Designing a nanobody against a Turicibacter ferredoxin

The target is a ferredoxin from the bacterium Turicibacter, or possibly one domain of it. The site is a helical surface in its C-terminal half, where hydrophobic side chains lie among charged and polar ones. All the structures and outcomes here come from a structural model, so they are plausible predictions that no experiment has checked.

Target sequence: MSTRYQECVDECLACMKACNFCFNACLIDDHMEPFAHCIHLTKDCADICSFVAKALSSQTNFKNQLCQVCAEICRVCSVECMKHAHTYQHCLRCAQACESCAIACDKVLEVY

Starting nanobody: EVQLVESGGGLVQAGGSLRLSCVASGIDFSLKNVAWYRQPPGNERDWVATIFSTRIYYADSVKGRFTVSRDNAKNTLYLQMNSLEPEDTATYYCWDLRRNIWGQGTLVTVSS

In silico complex, binder last:
């Protein structure tokens, strides 16, 4: 597995962890309503990142399609988390991890 | 000590333009993960725009009117604000996401 694919796997796993932590932190907050979009997007982002990490590790024939979707979901999630990042550290960390993962997915796509 | 210093704020009439600068001082500094936020008088701080490495994201309220740029040789982040409206009146802050360092802010007042 090339260096860029290994980086993408690693970034997807890190993003999955950050998104799951943020998802749970938003859910247990006393005022969940401001986090409704963040909760949904962090769940979607964690799920796609987990799947892409597994698929790339097993040399999927669909790496371009999967990395494209993953990068798009990660960027949308990152933007949503930035709305709360100045107050909530878990949102800042999630936004940063999502952007780093999107960049890694883009590098896989640029080969083609 | 690393510091961020915003400048370029002032009084401007509606429809006008203004360019804000954020200069990073201190030891070696990279403008790869930086953001602009604003705080309208009496309100909470709002996200304006973020640079994540090579991508720039904007809040919906400023898309098409505001442009972020940077000059890495000068360690300077810029916010070009066009078609200003009274609702853009706020103290504008730059934020280094990696170091979690905020500037002191620069006041922009847009008169009717």
């Amino acid at each position: 597995m090339s260096t860029r694919y290994q980086e993408c796997v690693d970034e997807c796993l890190a993003c999955m962890k950050a998104c799951n932590f943020c998802f749970n932190a938003c859910l247990i907050d006393d005022h969940m309503e401001p986090f409704a979009h963040c909760i949904h997007l962090t769940k979607d982002c964690a799920d796609i990142c987990s799947f892409v990490a597994k698929a790339l590790s097993s040399q999927t024939n669909f790496k371009n399609q999967l990395c494209q979707v993953c990068a798009e979901i990660c960027r949308v999630c990152s933007v949503e988390c930035m709305k709360h990042a100045h107050t909530y550290q878990h949102c800042l960390r999630c936004a940063q991890a999502c952007e780093s993962c999107a960049i890694a997915c883009d590098k896989v796509l640029e080969v083609y | 000590e690393v510091q961020l210093v915003e400048s370029g704020g002032g009084l401007v009439q509606a429809g006008g333009s203004l360019r804000l600068s954020c200069v990073a001082s201190g030891i070696d500094f990279s403008l790869k993960n930086v953001a602009w936020y604003r705080q309208p008088p009496g309100n909470e701080r709002d996200w304006v725009a973020t640079i994540f490495s090579t991508r720039i994201y904007y809040a919906d309220s400023v898309k098409g009117r505001f442009t972020v740029s940077r000059d890495n040789a000068k360690n300077t982040l810029y916010l070009q604000m066009n078609s200003l409206e009274p609702e853009d009146t706020a103290t504008y802050y730059c934020w280094d996401l990696r170091r979690n360092i905020w500037g002191q802010g620069t006041l922009v007042t847009v008169s009717s």

Residues are numbered sequentially along each chain, not by an antibody scheme. Every mutation is in the nanobody, and each candidate is built from and compared with the current lead, initially the starting design.

What happens with Thr54 to Lys and Arg55 to Ala, both in CDR2? Thr54 has no lasting contact. Arg55 forms a salt bridge with the target's Asp106 but also lies against its Arg75.

Result: Predicted binding is improved, and this becomes the current lead. Neither new residue makes a steady contact, while the nanobody's Leu97 gains packing on the target's Ala95 and Gln96. Separating two positive charges may be worth more than the lost salt bridge, though the mutations are not tested apart.

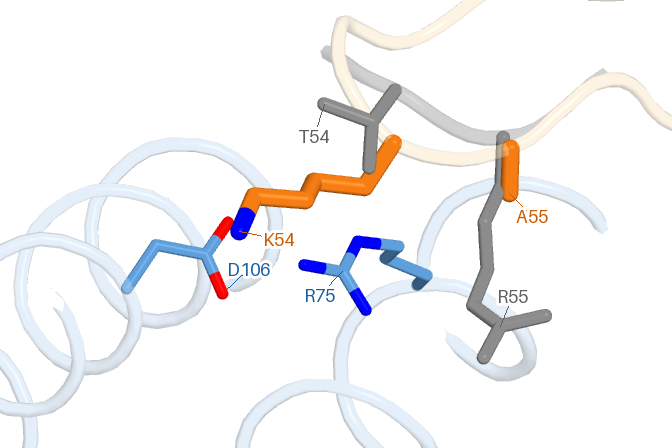
Arg55 to Ala and Thr54 to Lys near the target's Arg75 and Asp106, with the old binder laid onto the new pose, old side chains gray, new ones orange and target residues blue. In every panel, a dashed line is a polar contact in that particular model; some don't hold up in repeat predictions, and the text doesn't count them.

How do Tyr57 to Leu in CDR2 and Leu97 to Ser in CDR3 fare? Tyr57 rests on the target's Val79. Leu97 covers its Met82, Ala95, Gln96 and Glu99, and hydrogen-bonds to Gln96 through the backbone.

Result: Predicted binding is greatly reduced. Leu57 still reaches Val79. Ser97 keeps the backbone bond and adds a hydrogen bond to Glu99, but leucine's packing is gone, which is the likely cost.

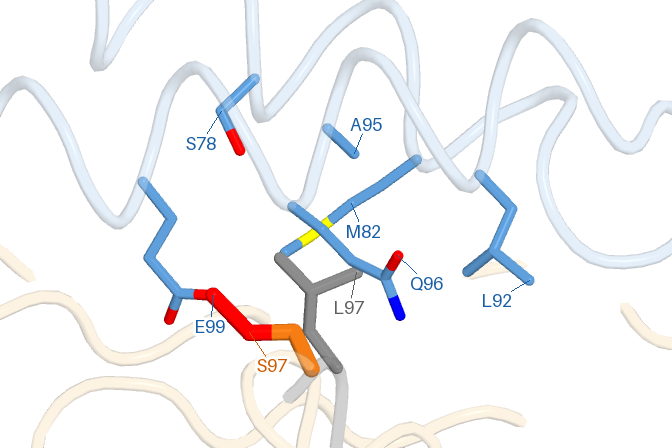
Leu97 to Ser, with the target's Met82, Ala95, Gln96 and Glu99.

What about Leu97 to Ile with Asn100 to His? Both are in CDR3, where Leu97 sits by the target's Met82 and Asn100 touches its Leu92.

Result: There is a large reduction in predicted binding. The model cannot place this candidate reliably, leaving no contacts to explain why.

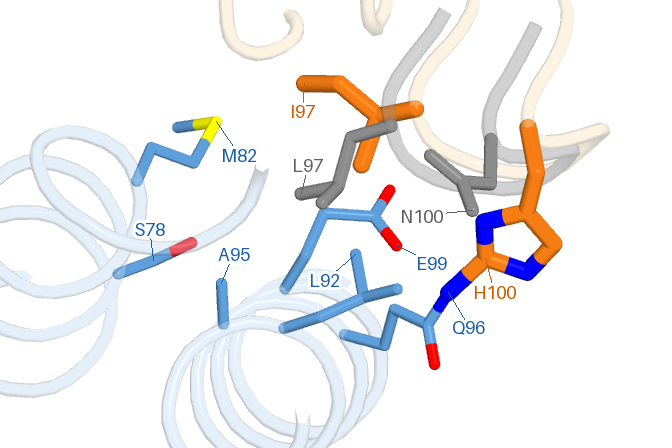
Leu97 to Ile and Asn100 to His, near the target's Met82, Leu92 and Gln96.

Next, what do Phe52 to Trp and Arg98 to Gly do? Phe52, in CDR2, lies against the target's Arg75, Ser78 and Glu99. Arg98, in CDR3, forms a salt bridge with that glutamate.

Result: Predicted binding is sharply reduced, and the pose is uncertain. Glycine cannot make the salt bridge, and tryptophan may be too bulky, but either could be responsible.

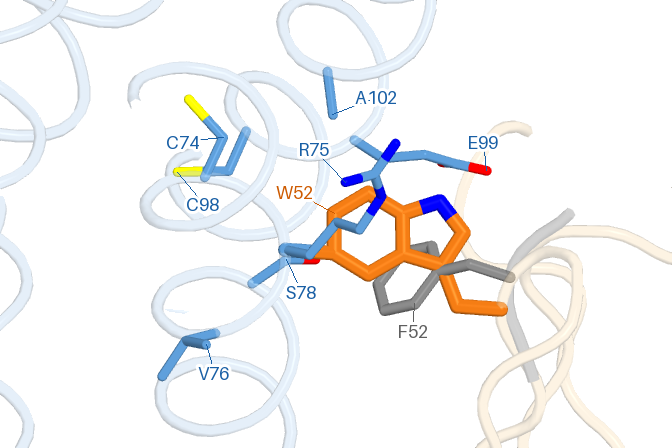
Phe52 to Trp, with the target's Arg75, Ser78 and Glu99.

How does a candidate with Ala35 to Leu, Ala55 to Ile, Tyr57 to Leu and Asn100 to Ile compare? Ala35, in CDR1, grazes the target's Met82, and Ala55 has no steady partner. Tyr57 meets the target's Val79, and Asn100 its Leu92.

Result: Predicted binding is much reduced, with no dependable pose. These aliphatic side chains offer no benefit as a set, and their separate effects are unknown.

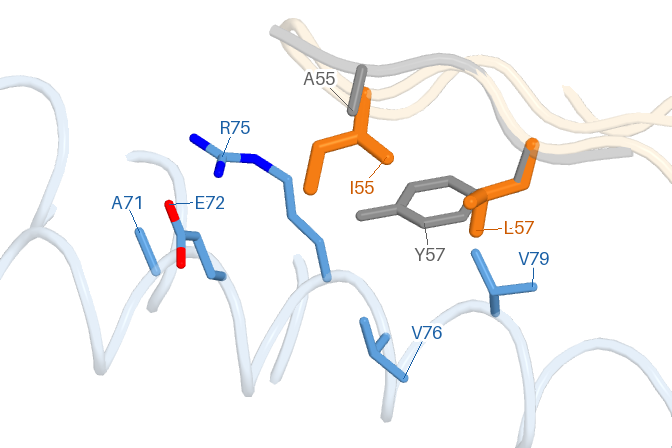
Tyr57 to Leu and Ala55 to Ile, laid onto the earlier pose near the target's Glu72, Arg75 and Val79.

What follows from Asn33 to Ser in CDR1 and Arg99 to Leu in CDR3? Asn33 touches and hydrogen-bonds to the target's Glu99. The nanobody's Arg99 makes no lasting contact.

Result: Predicted binding is greatly improved, giving a new current lead. Ser33 keeps both interactions, and Leu99 stays off the target. The nanobody's Phe52 now reaches the target's Met82, and Arg98 gains hydrogen bonds to its Gln96 and Ser100. The smaller serine may let the loops settle closer, though Leu99 could also contribute indirectly.

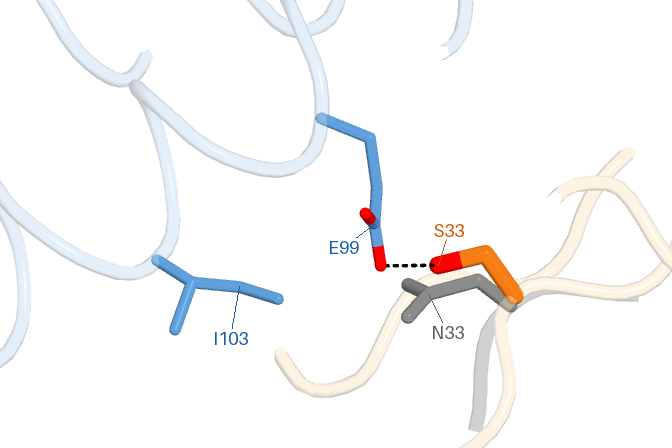
Asn33 to Ser, beside the target's Glu99 and Ile103.

What is the effect of Ser33 to Arg with Trp95 to Gln? Ser33 bonds to the target's Glu99, while Trp95, in CDR3, covers its Met82, Ala85 and Leu92.

Result: Predicted binding is heavily reduced, and no reliable pose emerges. Arginine may not fit where serine does despite its complementary charge, and glutamine offers those hydrophobic residues much less surface.

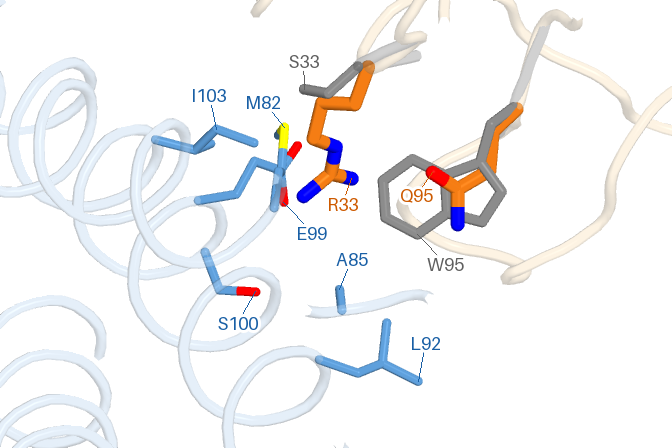
Ser33 to Arg and Trp95 to Gln, laid onto the earlier pose with the target's Met82, Ala85, Leu92 and Glu99.

What if Thr50 to Gln, Phe52 to Arg, Tyr57 to Gly and Arg98 to Asn come together? In CDR2, Thr50 touches the target's Met82, Phe52 spans its Arg75, Ser78, Val79, Met82 and Glu99, and Tyr57 lies along Arg75, Val76 and Val79. Arg98 bonds to the target's Gln96, Glu99 and Ser100.

Result: Predicted binding is greatly reduced. Gln50 adds Val79, but Arg52 keeps only Arg75 and Glu99, Gly57 loses contact, and Asn98 retains just a hydrogen bond to Glu99. Losing the aromatic cover on this helix probably matters, as may the missing salt bridge.

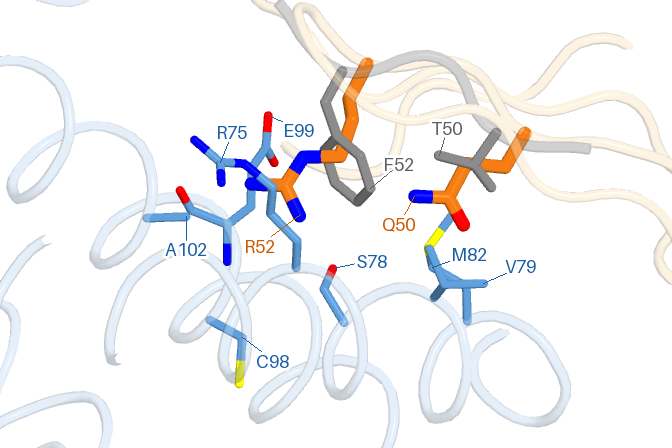
Phe52 to Arg and Thr50 to Gln, with the target's Arg75, Val79, Met82 and Glu99.

How do Leu97 to Ile and Arg98 to Lys compare with the current lead? Leu97 packs between the target's Met82, Ala95, Gln96 and Glu99, and Arg98 holds the neighboring polar contacts.

Result: Predicted binding is reduced. Ile97 keeps Met82 and Gln96 but loses Ala95 and Glu99, and Lys98 merely brushes Gln96. Shape seems to count here, beyond hydrophobicity and charge.

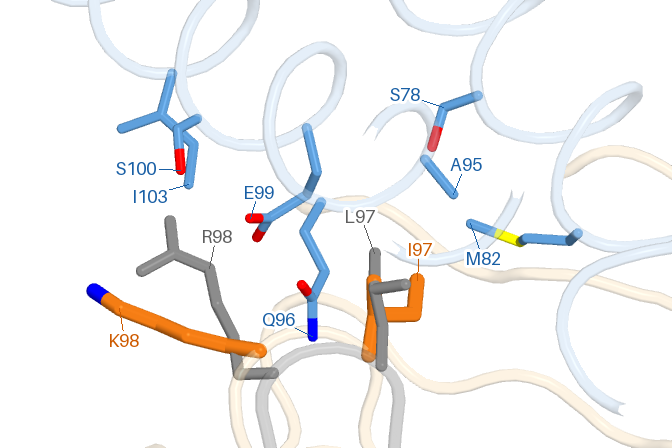
Leu97 to Ile and Arg98 to Lys, with the target's Met82, Ala95, Gln96 and Glu99.

What comes of Asp28 to Ile and Val34 to Met in CDR1, plus Ser53 to Pro and Ile56 to Ala in CDR2? None of the old residues touches the target steadily.

Result: Predicted binding is improved, and the candidate takes over as current lead. Of the new residues only Pro53 makes contact, on the target's Ile103. Nearby, Thr50 gains the target's Val79, Ala55 meets its Arg75, and Tyr57 hydrogen-bonds to its Glu72, although Arg98 loses its bonds to Gln96 and Ser100. CDR2 may be better seated, but no single mutation can take the credit.

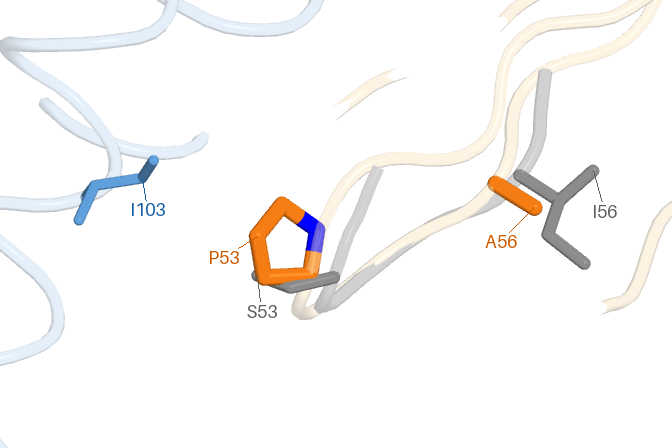
Ser53 to Pro and Ile56 to Ala, with the target's Ile103.

How about Lys32 to Glu, Phe52 to Met, Leu97 to Tyr and Arg98 to Tyr? Lys32, in CDR1, skims the target's Glu99 and Ile103. Phe52 and Leu97 both pack on its Met82 and Glu99, and Arg98 pairs with Glu99.

Result: The model gives much reduced binding and no trustworthy pose. Removing positive charges and adding a negative one near Glu99 is plausibly unfavorable, on top of any disturbed packing.

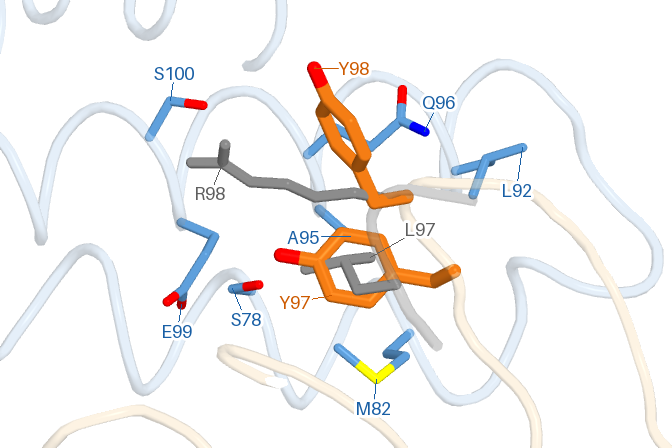
Leu97 to Tyr and Arg98 to Tyr, near the target's Met82, Gln96 and Glu99.

What do Lys32 to Asn, Ser33 to Asn, Tyr57 to Trp and Leu97 to Phe do? Lys32, Ser33 and Leu97 surround the target's Glu99. Tyr57 now hydrogen-bonds to its Glu72 and Arg75 while resting on Val76 and Val79.

Result: Predicted binding is strongly reduced, with the placement unresolved. The larger side chains at 33, 57 and 97 may crowd the interface.

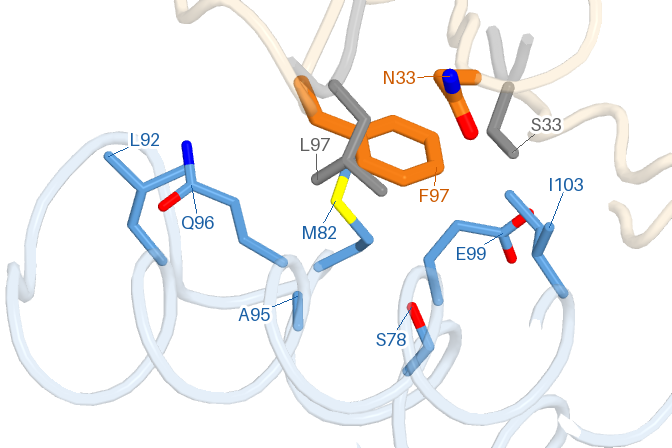
Leu97 to Phe and Ser33 to Asn, near the target's Met82, Glu99 and Ile103.

What happens with Tyr57 to Phe and Trp95 to Tyr? Tyr57 bonds to the target's Glu72 and Arg75, and Trp95 lies on its Met82 and Leu92.

Result: Although both positions stay aromatic, predicted binding is greatly reduced and the pose is uncertain. Phenylalanine lacks the hydrogen-bonding hydroxyl, and tyrosine is smaller than tryptophan. Either loss could matter.

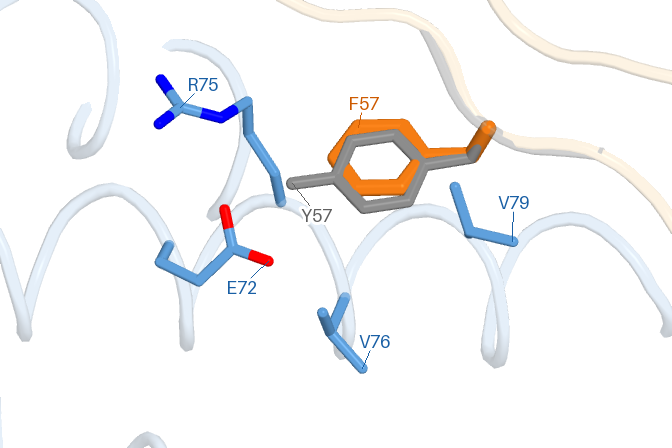
Tyr57 to Phe, laid onto the earlier pose with the target's Glu72, Arg75, Val76 and Val79.

How do Thr50 to Ile and Ala55 to Trp fare? Thr50 touches the target's Val79 and Met82, and Ala55 its Arg75.

Result: Predicted binding is reduced by a wide margin. Ile50 keeps the same partners, and Trp55 adds the target's Asp106. However, the nanobody's Pro53 leaves Ile103, and Lys54 trades Asp106 and a salt bridge with Glu110, both present in the current lead, for the target's Val111 and Tyr112. The extra bulk appears to displace CDR2.

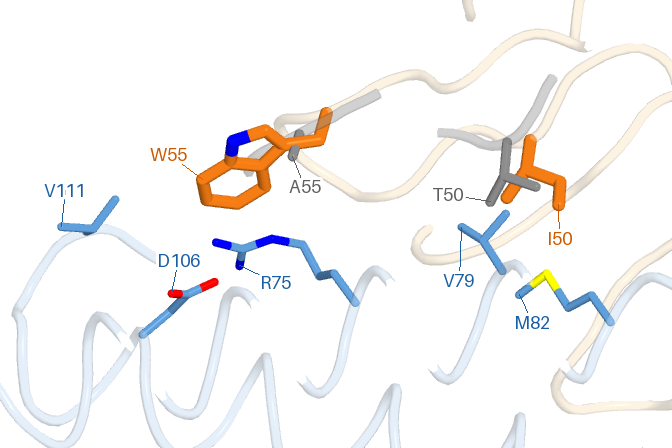
Thr50 to Ile and Ala55 to Trp, with the target's Arg75, Val79, Met82 and Asp106.

What about Ala55 to Gln, Leu97 to Gln, Arg98 to Tyr and Asn100 to Leu? The old residues meet the target at Arg75, the patch around Met82, Glu99 and Leu92, respectively.

Result: Predicted binding is much reduced. Gln55 hydrogen-bonds to Arg75, Gln97 does so to Glu99, and Leu100 keeps Leu92. Yet the packing at 97 disappears and Tyr98 finds no steady partner. The new hydrogen bonds seem poor compensation.

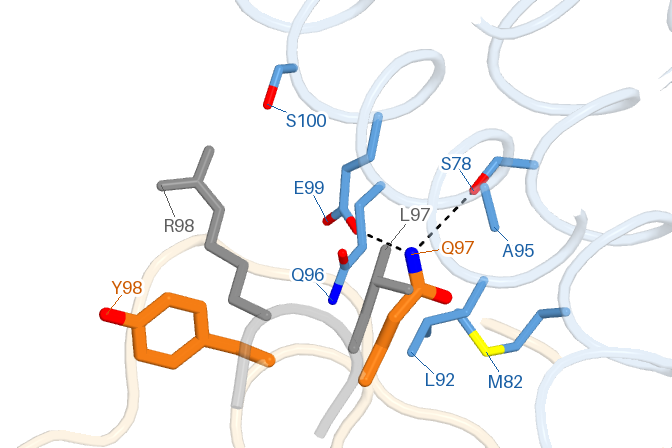
Leu97 to Gln and Arg98 to Tyr, with the target's Met82, Gln96 and Glu99.

What is the effect of Ser33 to Tyr, Pro53 to His, Leu97 to Phe and Arg98 to His? Pro53 touches the target's Ile103, and the others all contact its Glu99.

Result: Predicted binding is sharply reduced. So many aromatic rings may overfill this region, but without a reliable pose that remains a guess.

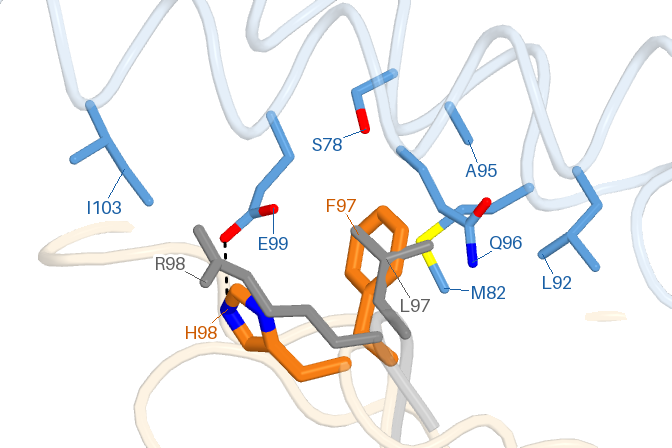
Leu97 to Phe and Arg98 to His, near the target's Gln96, Glu99 and Ile103.

How does Phe52 to Trp with Leu97 to Phe compare? Phe52 lies along the target's helix from Arg75 to Met82, Leu97 sits beside its Ala95, and both touch Met82 and Glu99.

Result: Predicted binding is greatly reduced. Trp52 keeps only Ser78 and Glu99, Phe97 swaps Ala95 for Leu92, and the nanobody's Lys54 loses its salt bridge with the target's Glu110. The larger residues probably prevent a close fit.

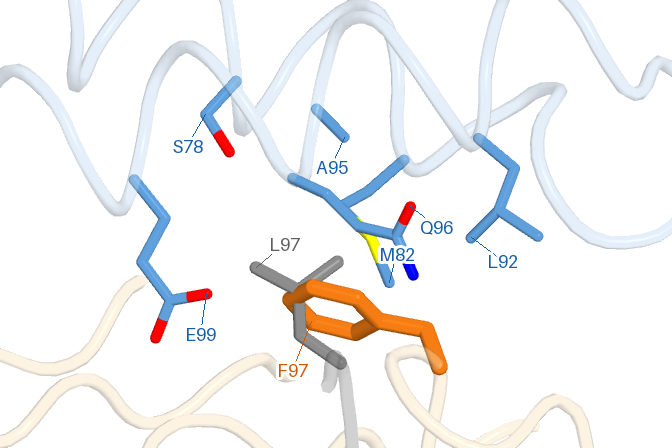
Leu97 to Phe, with the target's Met82, Leu92, Ala95, Gln96 and Glu99.

The best design is therefore the current lead, carrying Asp28 to Ile, Asn33 to Ser, Val34 to Met, Ser53 to Pro, Thr54 to Lys, Arg55 to Ala, Ile56 to Ala and Arg99 to Leu. Its predicted binding is greatly improved over the start, and its interface is modelled with confidence.

Final nanobody: EVQLVESGGGLVQAGGSLRLSCVASGIIFSLKSMAWYRQPPGNERDWVATIFPKAAYYADSVKGRFTVSRDNAKNTLYLQMNSLEPEDTATYYCWDLRLNIWGQGTLVTVSS

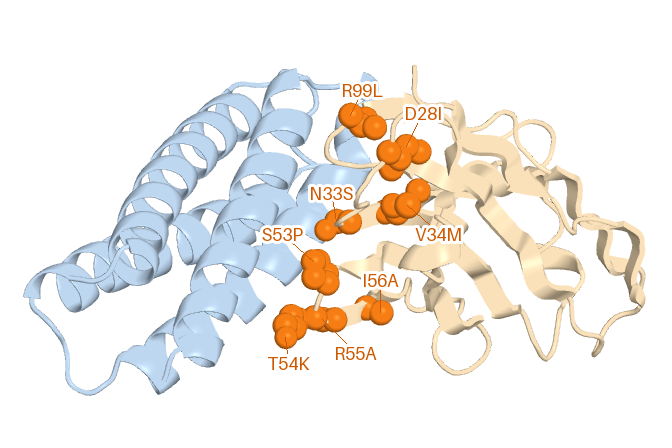
The final complex, with the target pale blue, the binder pale orange and side chains that differ from the start as orange spheres.

Because mutations came in groups, the preferences at individual positions are inferences. The predictions favor a closely fitted hydrophobic center over the target's Val79, Met82, Leu92 and Ala95, supplied by the nanobody's Phe52, Trp95 and Leu97, with help from Thr50 and the framework's Trp47. Around it, they favor a small hydrogen-bonding residue at 33 and arginine at 98 for the target's Glu99, and tyrosine at 57 for its Glu72 and Arg75. In CDR2, the favored design also sets Pro53 against the target's Ile103 and Lys54 by its Glu110, and keeps position 55 small and uncharged beside Arg75. The changes to avoid, on these predictions, are extra bulk at 33, 52, 55 or 97, loss of the arginine at 98, and trading fitted hydrophobic packing for an additional hydrogen bond.